The target is an RNA-binding S4 domain-containing protein from Alphaproteobacteria.

Target sequence: MRLDKYLWFVRLTKTRGLAQDIAEAGHMRIDGRVVEQAHAAVRVGNVLTFPLHDRVRVIRVEALPARRGPAPEARSCYTDLGSAKPNSVDD

Starting minibinder sequence: NQARYMKLVREGAAFGRKNPDLSSDPKWARMAAKGLNAAFERVAAAGSISEDGYQLIVEVLLTALDAEKDKKSPHYLFYKRTLDSMQRLAQ

Predicted starting complex, target first:
Amino acid sequence: MRLDKYLWFVRLTKTRGLAQDIAEAGHMRIDGRVVEQAHAAVRVGNVLTFPLHDRVRVIRVEALPARRGPAPEARSCYTDLGSAKPNSVDD
Amino acid sequence: NQARYMKLVREGAAFGRKNPDLSSDPKWARMAAKGLNAAFERVAAAGSISEDGYQLIVEVLLTALDAEKDKKSPHYLFYKRTLDSMQRLAQ
Repeated sequence: MRLDKYLWFVRLTKTRGLAQDIAEAGHMRIDGRVVEQAHAAVRVGNVLTFPLHDRVRVIRVEALPARRGPAPEARSCYTDLGSAKPNSVDD
Repeated sequence: NQARYMKLVREGAAFGRKNPDLSSDPKWARMAAKGLNAAFERVAAAGSISEDGYQLIVEVLLTALDAEKDKKSPHYLFYKRTLDSMQRLAQ
């Protein structure tokens, strides 16, 4: 799946244009490798590291959505590695 | 290796507290350093390192190394040594 479309579909960015800007700025990493192309391939299991809203985000891709769905659907598509889990109920 | 990982994490957190001044590089370098310091502090507070905690620290270390243009700076040298040590422990 294209990197720019993925970020947009999972609602990590409000627009596809912002996702393209992030990818092309040279600060996007996929599995520890810098990418500079908005069309870079994203696969399940990839770890994406990128700047968003003055923070470094680190996420693991859990699913590739077929559409830009509602927020609960979007959140199920990735794990935010930078977030502290409040407890272990999500086994 | 939990004890060895946690020693590196605590040293990383201590380094961040003692070296609050960021590189002279632009906003990206400051953002990457802040993200790394937050990751070290979070794992240190947890008292152990999970697979997700390891992945987070490695990804933000890689990001901070990329953002640090001066490869002779104390920040670069510390990040590089820490990354190398973390990866050796993972073998």

All structures and binding effects described here are computed predictions, and none has been measured experimentally.

The first step puts arginine in place of Lys34, in helix 2 of the binder, and the predicted change in binding is negligible. Neither side chain makes a steady contact with the target, and the positive charge is conserved, which probably explains the indifference. The starting design remains the running best.

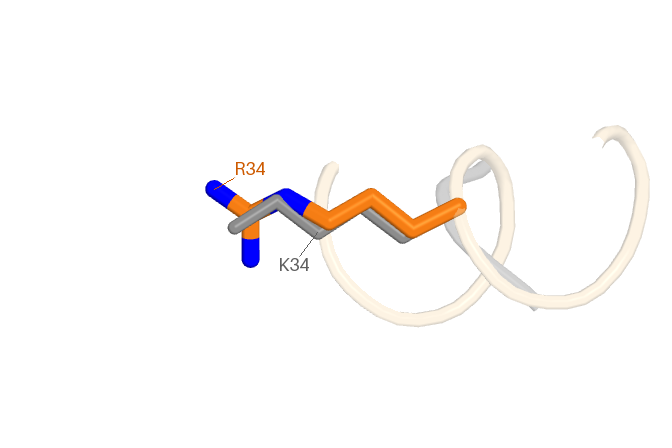
Arginine (orange) in place of Lys34 (gray), with no target residue near enough to be drawn (blue in other close-ups). Each close-up shows one of several predicted models, with close polar atoms joined by dashes; the text goes by what most predictions agree on, which may be fewer bonds.

With lysine in place of Trp28 in helix 2 and serine in place of Asp66 in helix 3, predicted binding worsens sharply. Trp28 hydrogen-bonds to target His27 and lies against target His27, Pro51 and Val56, while Asp66 forms a salt bridge with target Arg29. The variant adopts a different pose, in which Lys28 has no lasting partner and Ser66 only grazes target Arg60 and Leu81. Either edit or both could be responsible, and neither is kept.

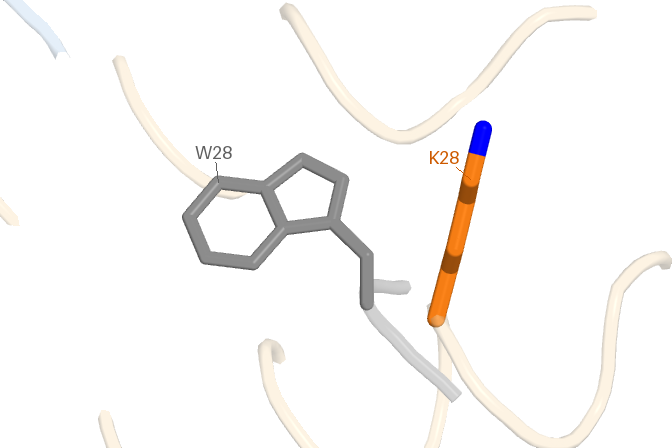
Lysine in place of Trp28, with the old binder laid onto the new pose and no target residue within drawing range.

Methionine in place of Glu59, in helix 3, gives a design expected to bind about as tightly as the running best. Glu59 rests on target Val47 and Val58 and hydrogen-bonds to target Thr49. Methionine gives up that bond but keeps both valine contacts and also reaches target Asp31, so its packing may offset the lost polar interaction. Glu59 is retained.

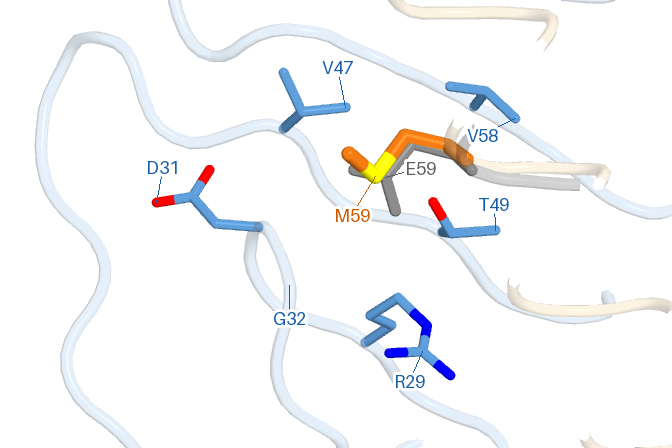
Methionine in place of Glu59, with target Arg29, Asp31, Gly32, Val47, Thr49 and Val58.

Calculations indicate that asparagine in place of Lys27, in helix 2, is roughly neutral toward complex formation. The lysine forms a salt bridge with target Asp54, whereas the shorter, uncharged asparagine makes no persistent contact. This ion pair seems to contribute little, as is common where water competes for both charges. The running best stands.

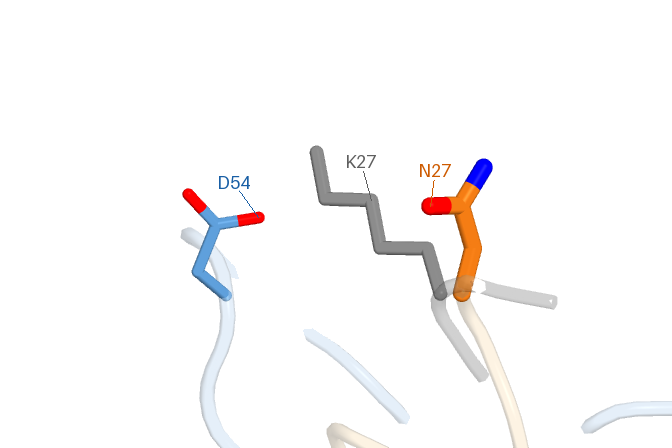
Asparagine in place of Lys27, with target Asp54.

The next step introduces glutamate in place of Asp52 and arginine in place of Leu56, both in helix 3. Predicted affinity falls steeply. In the running best, Asp52 pairs with target Arg60 and touches target Leu81, while Leu56 sits against target Val58, Leu81 and Gly82. The variant cannot be placed reliably on the target, so its contacts are unknown. A long, charged arginine plausibly suits this nonpolar patch poorly, although its effect cannot be separated from that of the lengthened acid. Both edits are dropped.

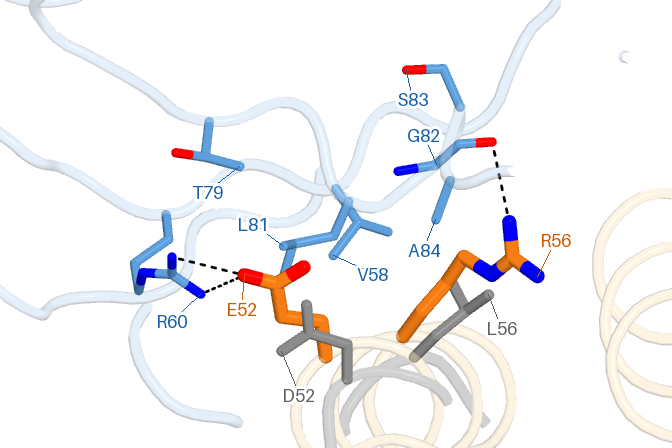
Arginine in place of Leu56 and glutamate in place of Asp52, with target Val58, Arg60, Thr79, Leu81, Gly82, Ser83 and Ala84.

Following the introduction of leucine in place of Asp25, in a binder loop, the modelled complex shows improved binding. Neither residue is in steady contact with the target, so the contacts do not explain the gain. An indirect effect on the loop leading into helix 2 is possible. The Leu25 variant becomes the running best.

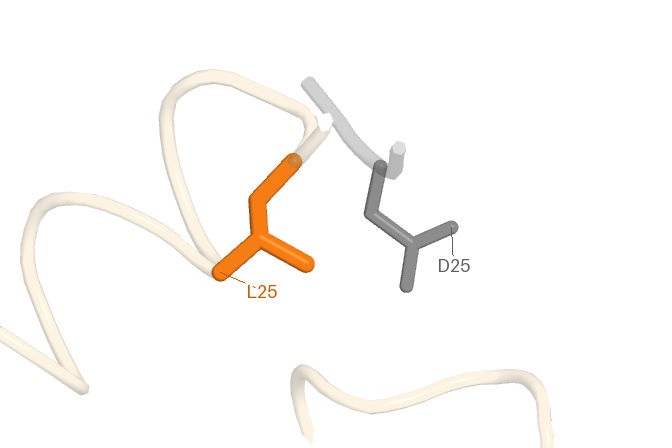
Leucine in place of Asp25, with the old binder laid onto the new pose and no target residue close enough to appear.

For lysine in place of Ala32 in helix 2, together with methionine in place of Val60 in helix 3, the computed change in binding is a large decrease. Binder Ala32 just reaches target Val56, and binder Val60 just reaches target Val58. No dependable pose emerges for the variant. A long, charged side chain may be hard to accommodate beside a target valine, but the methionine could also contribute. Neither edit is carried forward.

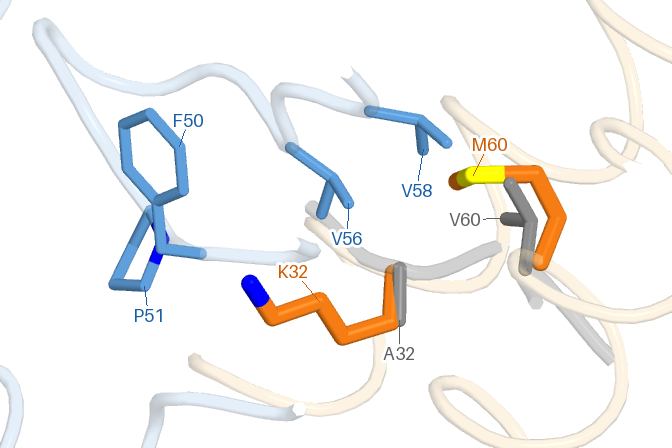
Lysine in place of Ala32 and methionine in place of Val60, laid onto the earlier design's pose, with target Phe50, Pro51, Val56 and Val58.

Predicted binding with methionine in place of Leu56 and arginine in place of Glu59 worsens. Met56 covers the same target residues as the leucine, namely Val58, Leu81 and Gly82. Glu59 in the running best hydrogen-bonds to target Thr49 and the backbone of target Gly32. Arg59 loses both bonds and instead lies against target Asp31 and bonds to its backbone, while still touching target Val47 and Val58. Binder Trp28 gains a contact with target Phe50. The charge reversal alters more interactions and may be the costlier edit, but neither is tested alone, and both are set aside.

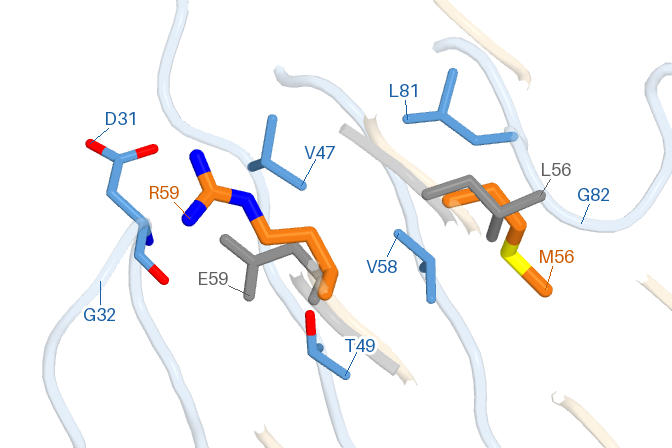
Arginine in place of Glu59 and methionine in place of Leu56, with target Asp31, Gly32, Val47, Thr49, Val58, Leu81 and Gly82.

Proline in place of Asp66 is evaluated next, and the result is predicted to be a looser binder than the running best. The salt bridge to target Arg29 disappears with nothing to replace it, and binder Glu59 loses its bond to the backbone of target Gly32. Proline also lacks the backbone hydrogen that a helix relies on, so distortion of helix 3 may matter as much as the missing charge. Asp66 stays.

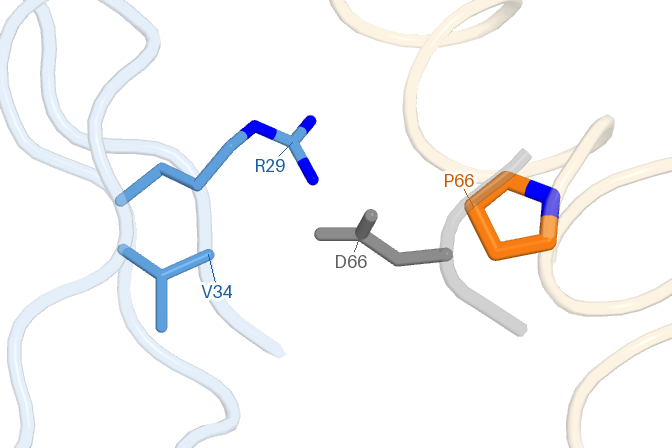
Proline in place of Asp66, with target Arg29 and Val34.

According to the calculations, asparagine in place of Asp52 neither favors nor disfavors the complex appreciably. The salt bridge with target Arg60 becomes a hydrogen bond, and the contact with target Leu81 persists. Binder Arg42 also gains a bond to the backbone of target Ser83. A neutral polar group of the same size apparently serves about as well as the acid. The running best keeps Asp52.

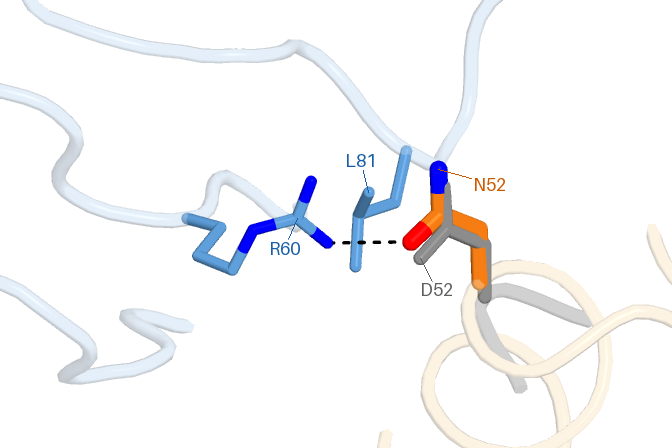
Asparagine in place of Asp52, with target Arg60 and Leu81.

The following step combines arginine in place of Lys34 with leucine in place of Val60. Predicted affinity improves. Arg34 only brushes target Asp54, where the lysine had no lasting contact. Leu60 settles against target Val56 and Val58, whereas the valine scarcely reached Val58. Elsewhere, binder Met31 shifts from target Pro51 to Val56, binder Trp28 leaves target Val56, and binder Glu59 gains packing against target Thr49. Since Arg34 alone was neutral in the starting design, the leucine is the likelier source of the gain, perhaps because its extra carbon closes a nonpolar gap. Both edits enter the running best.

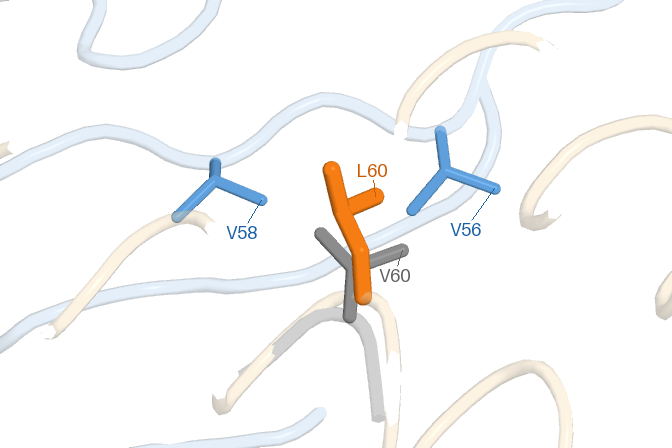
Leucine in place of Val60, with target Val56 and Val58.

With phenylalanine in place of Leu56, the complex shows essentially unchanged binding in the model. The ring occupies the same patch of target Val58, Leu81 and Gly82. Around it, binder Glu59 gains a backbone hydrogen bond with target Arg29 and loses its bond to target Gly32, while binder Met31 and Leu60 lose contact with target Val56 and Val58, respectively. The extra bulk seems to be absorbed by rearrangement without net benefit, and Leu56 is retained.

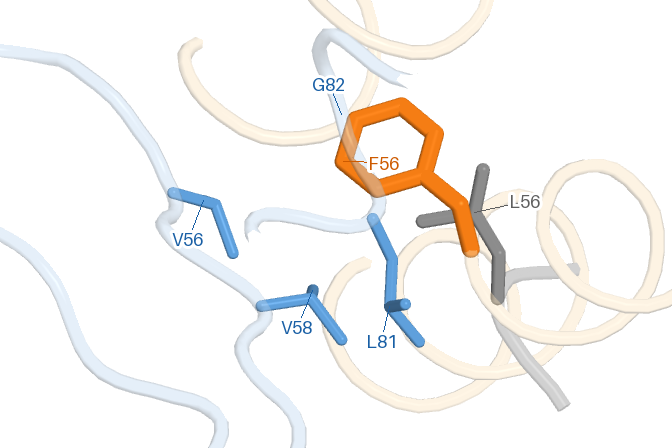
Phenylalanine in place of Leu56, with target Val56, Val58, Leu81 and Gly82.

For valine in place of Trp28, the predicted change in binding is an increase. In the running best the tryptophan touches only target His27 and Pro51, without the hydrogen bond it made at the start. The much smaller valine keeps both contacts, and binder Met31 moves from target Val56 back to Pro51. A compact nonpolar side chain may let helix 2 seat more comfortably while preserving the packing that Lys28 lacked. The Val28 variant is the new running best.

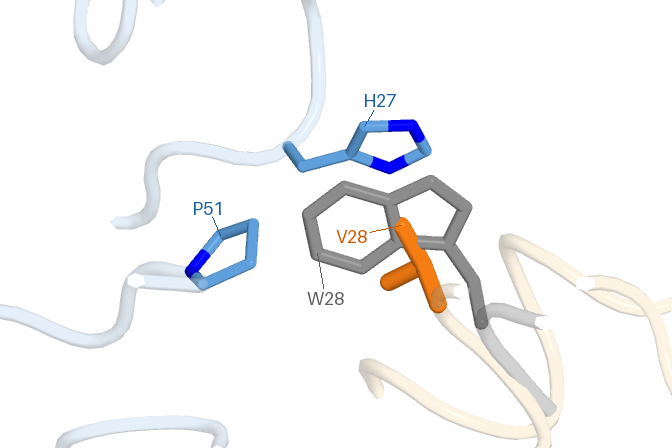
Valine in place of Trp28, with target His27 and Pro51.

Computed binding with glutamate in place of Met31, in helix 2, holds. The methionine lies along target Pro51, Asp54 and Arg55. Glutamate keeps the latter two contacts but brings its negative charge close to that of Asp54. Meanwhile binder Lys27 forms a salt bridge with the same aspartate, which may compensate for the repulsion. The edit is not adopted.

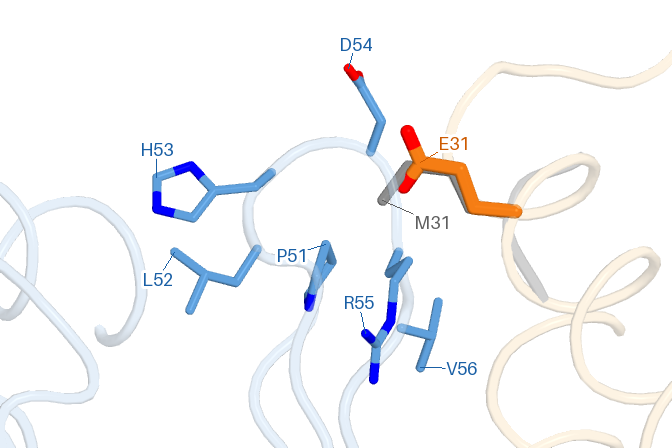
Glutamate in place of Met31, with target Pro51, Leu52, His53, Asp54, Arg55 and Val56.

Histidine in place of Leu56 yields a binder predicted to be about as tight as the running best. Like the leucine, it rests on target Val58, Leu81 and Gly82. Binder Arg42 and Glu59 lose their bonds to the backbones of target Leu81 and Gly32, respectively, and the salt bridge between binder Asp66 and target Arg29 is also lost. Position 56 thus appears to tolerate a moderately polar ring. The result also suggests that the earlier cost of Pro66 involved more than the missing salt bridge. Leu56 remains.

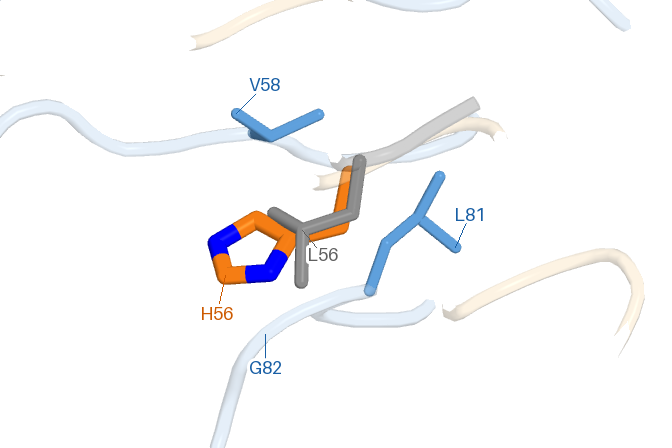
Histidine in place of Leu56, with target Val58, Leu81 and Gly82.

Calculations find leucine in place of Met31 about neutral toward complex formation. Leucine stays against target Asp54 and Arg55 but no longer reaches target Pro51. Glutamate behaved similarly, so the Pro51 contact from this position seems dispensable and the chemical requirements loose. The running best keeps its methionine.

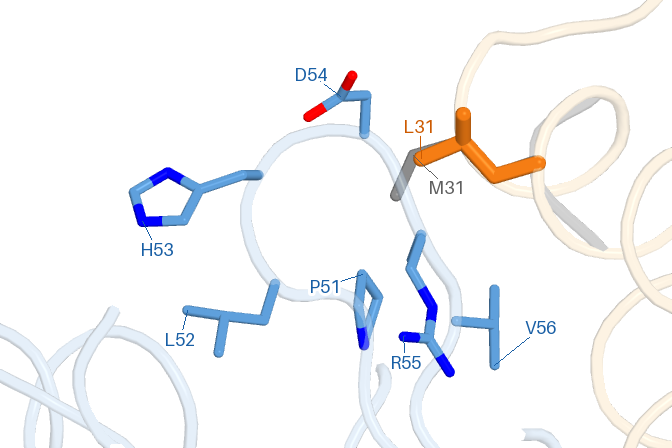
Leucine in place of Met31, with target Pro51, Leu52, His53, Asp54, Arg55 and Val56.

The next edit is leucine in place of Arg42, in helix 2. Predicted affinity is maintained. The arginine hydrogen-bonds to the backbone of target Leu81 and Ser83, whereas leucine finds no regular partner. The bonds to this target loop vary from one design to another, which suggests that they are loosely held and worth little. Arg42 is left in place.

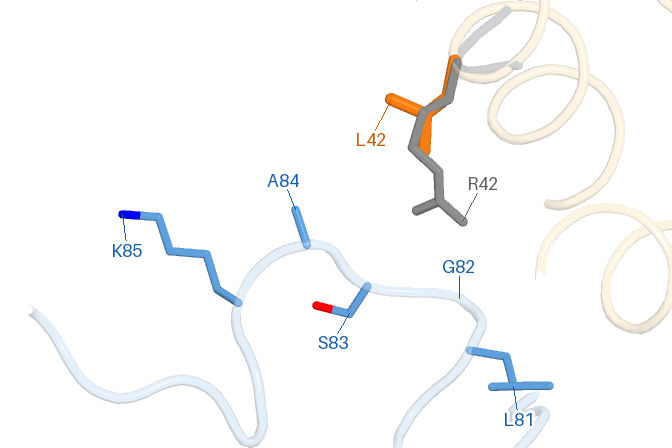
Leucine in place of Arg42, with target Leu81, Gly82, Ser83, Ala84 and Lys85.

After tyrosine is put in place of Ala32 in helix 2 and valine in place of Gln55 in helix 3, the modelled complex shows severely impaired binding. Val55 touches target Val47 and Leu81, as the glutamine did, and Tyr32 presses on target Val56, which the alanine only skimmed. Binder Val28 loses both target His27 and Pro51, and binder Glu59 loses its packing against target Thr49. New contacts, from binder Lys27 to target Asp54 and from binder Thr63 to target Arg29 and Thr49, evidently do not make up for this. The large ring may wedge helix 2 away, although a cost from Val55 cannot be excluded. Both edits are discarded.

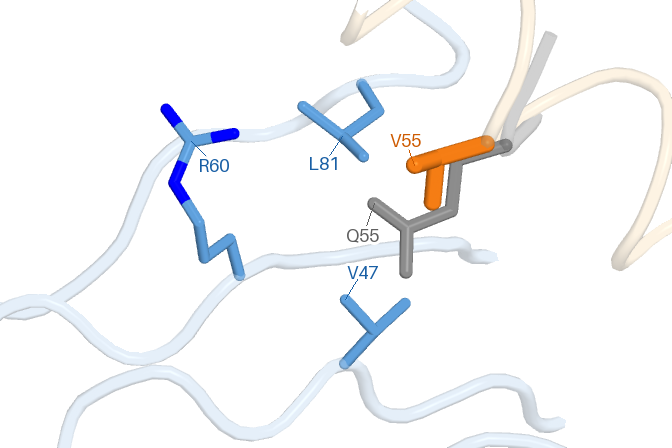
Valine in place of Gln55, with target Val47, Arg60 and Leu81.

For leucine in place of Arg42 combined with tryptophan in place of Leu60, the predicted change in binding is a large decrease. Leu42 again forfeits the bonds to target Leu81 and Ser83. Trp60 keeps the leucine's contacts with target Val56 and Val58 and adds a hydrogen bond to the Val56 backbone, while binder Glu59 and Thr63 gain polar interactions with target Arg29. Because Leu42 alone was neutral, the tryptophan is the probable cause. The added contacts do not explain the loss, but the ring may be too bulky for the space that leucine fills. Neither edit is kept.

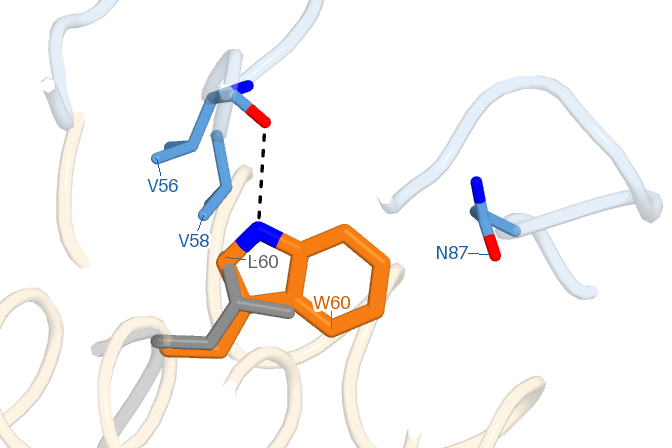
Tryptophan in place of Leu60, with target Val56, Val58 and Asn87.

The best design overall carries leucine in place of Asp25, valine in place of Trp28, arginine in place of Lys34 and leucine in place of Val60. It is predicted to bind far better than the starting design, and its interface is modelled with confidence.

Final minibinder sequence: NQARYMKLVREGAAFGRKNPDLSSLPKVARMAARGLNAAFERVAAAGSISEDGYQLIVELLLTALDAEKDKKSPHYLFYKRTLDSMQRLAQ

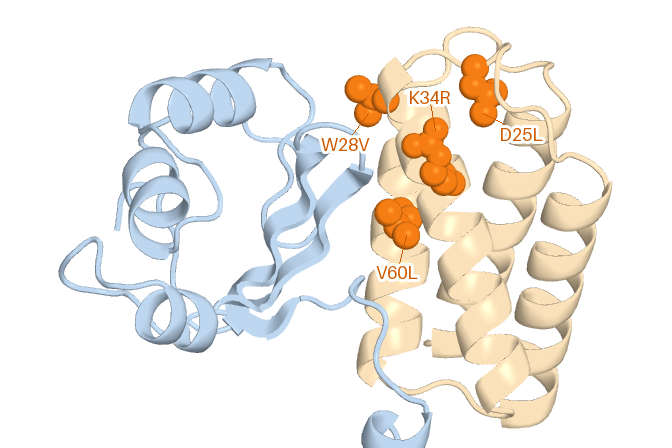
The whole final complex, with the target in pale blue, the binder in pale orange and the side chains that differ from the start as orange spheres.

The predictions favor a binder whose helix 3 covers the nonpolar surface formed by target Val47, Val56, Val58 and Leu81. On the binder, position 60 does best with leucine, apparently an intermediate size between valine and tryptophan, and position 56 accepts leucine, phenylalanine or histidine, with Gln55 packing alongside. Polar residues border this patch: aspartate or asparagine at position 52 faces target Arg60, Glu59 bonds to target Thr49 and Gly32 but can give way to methionine, and Asp66 joins Leu62 in engaging target Arg29. On helix 2, the predictions favor a compact nonpolar residue at position 28, against target His27 and Pro51, and probably a small one at position 32. Leucine is preferred to aspartate at loop position 25, for reasons the contacts do not reveal, while positions 27, 31, 34 and 42 tolerate the replacements tried.

The predictions disfavor proline at position 66 and, most likely, tryptophan at position 60. Lysine at position 28, lysine or tyrosine at position 32, and arginine at position 56 or 59 also warrant caution, although each appears only alongside a second edit. Overall, well-fitted nonpolar side chains seem to count for more in these models than additional hydrogen bonds or salt bridges.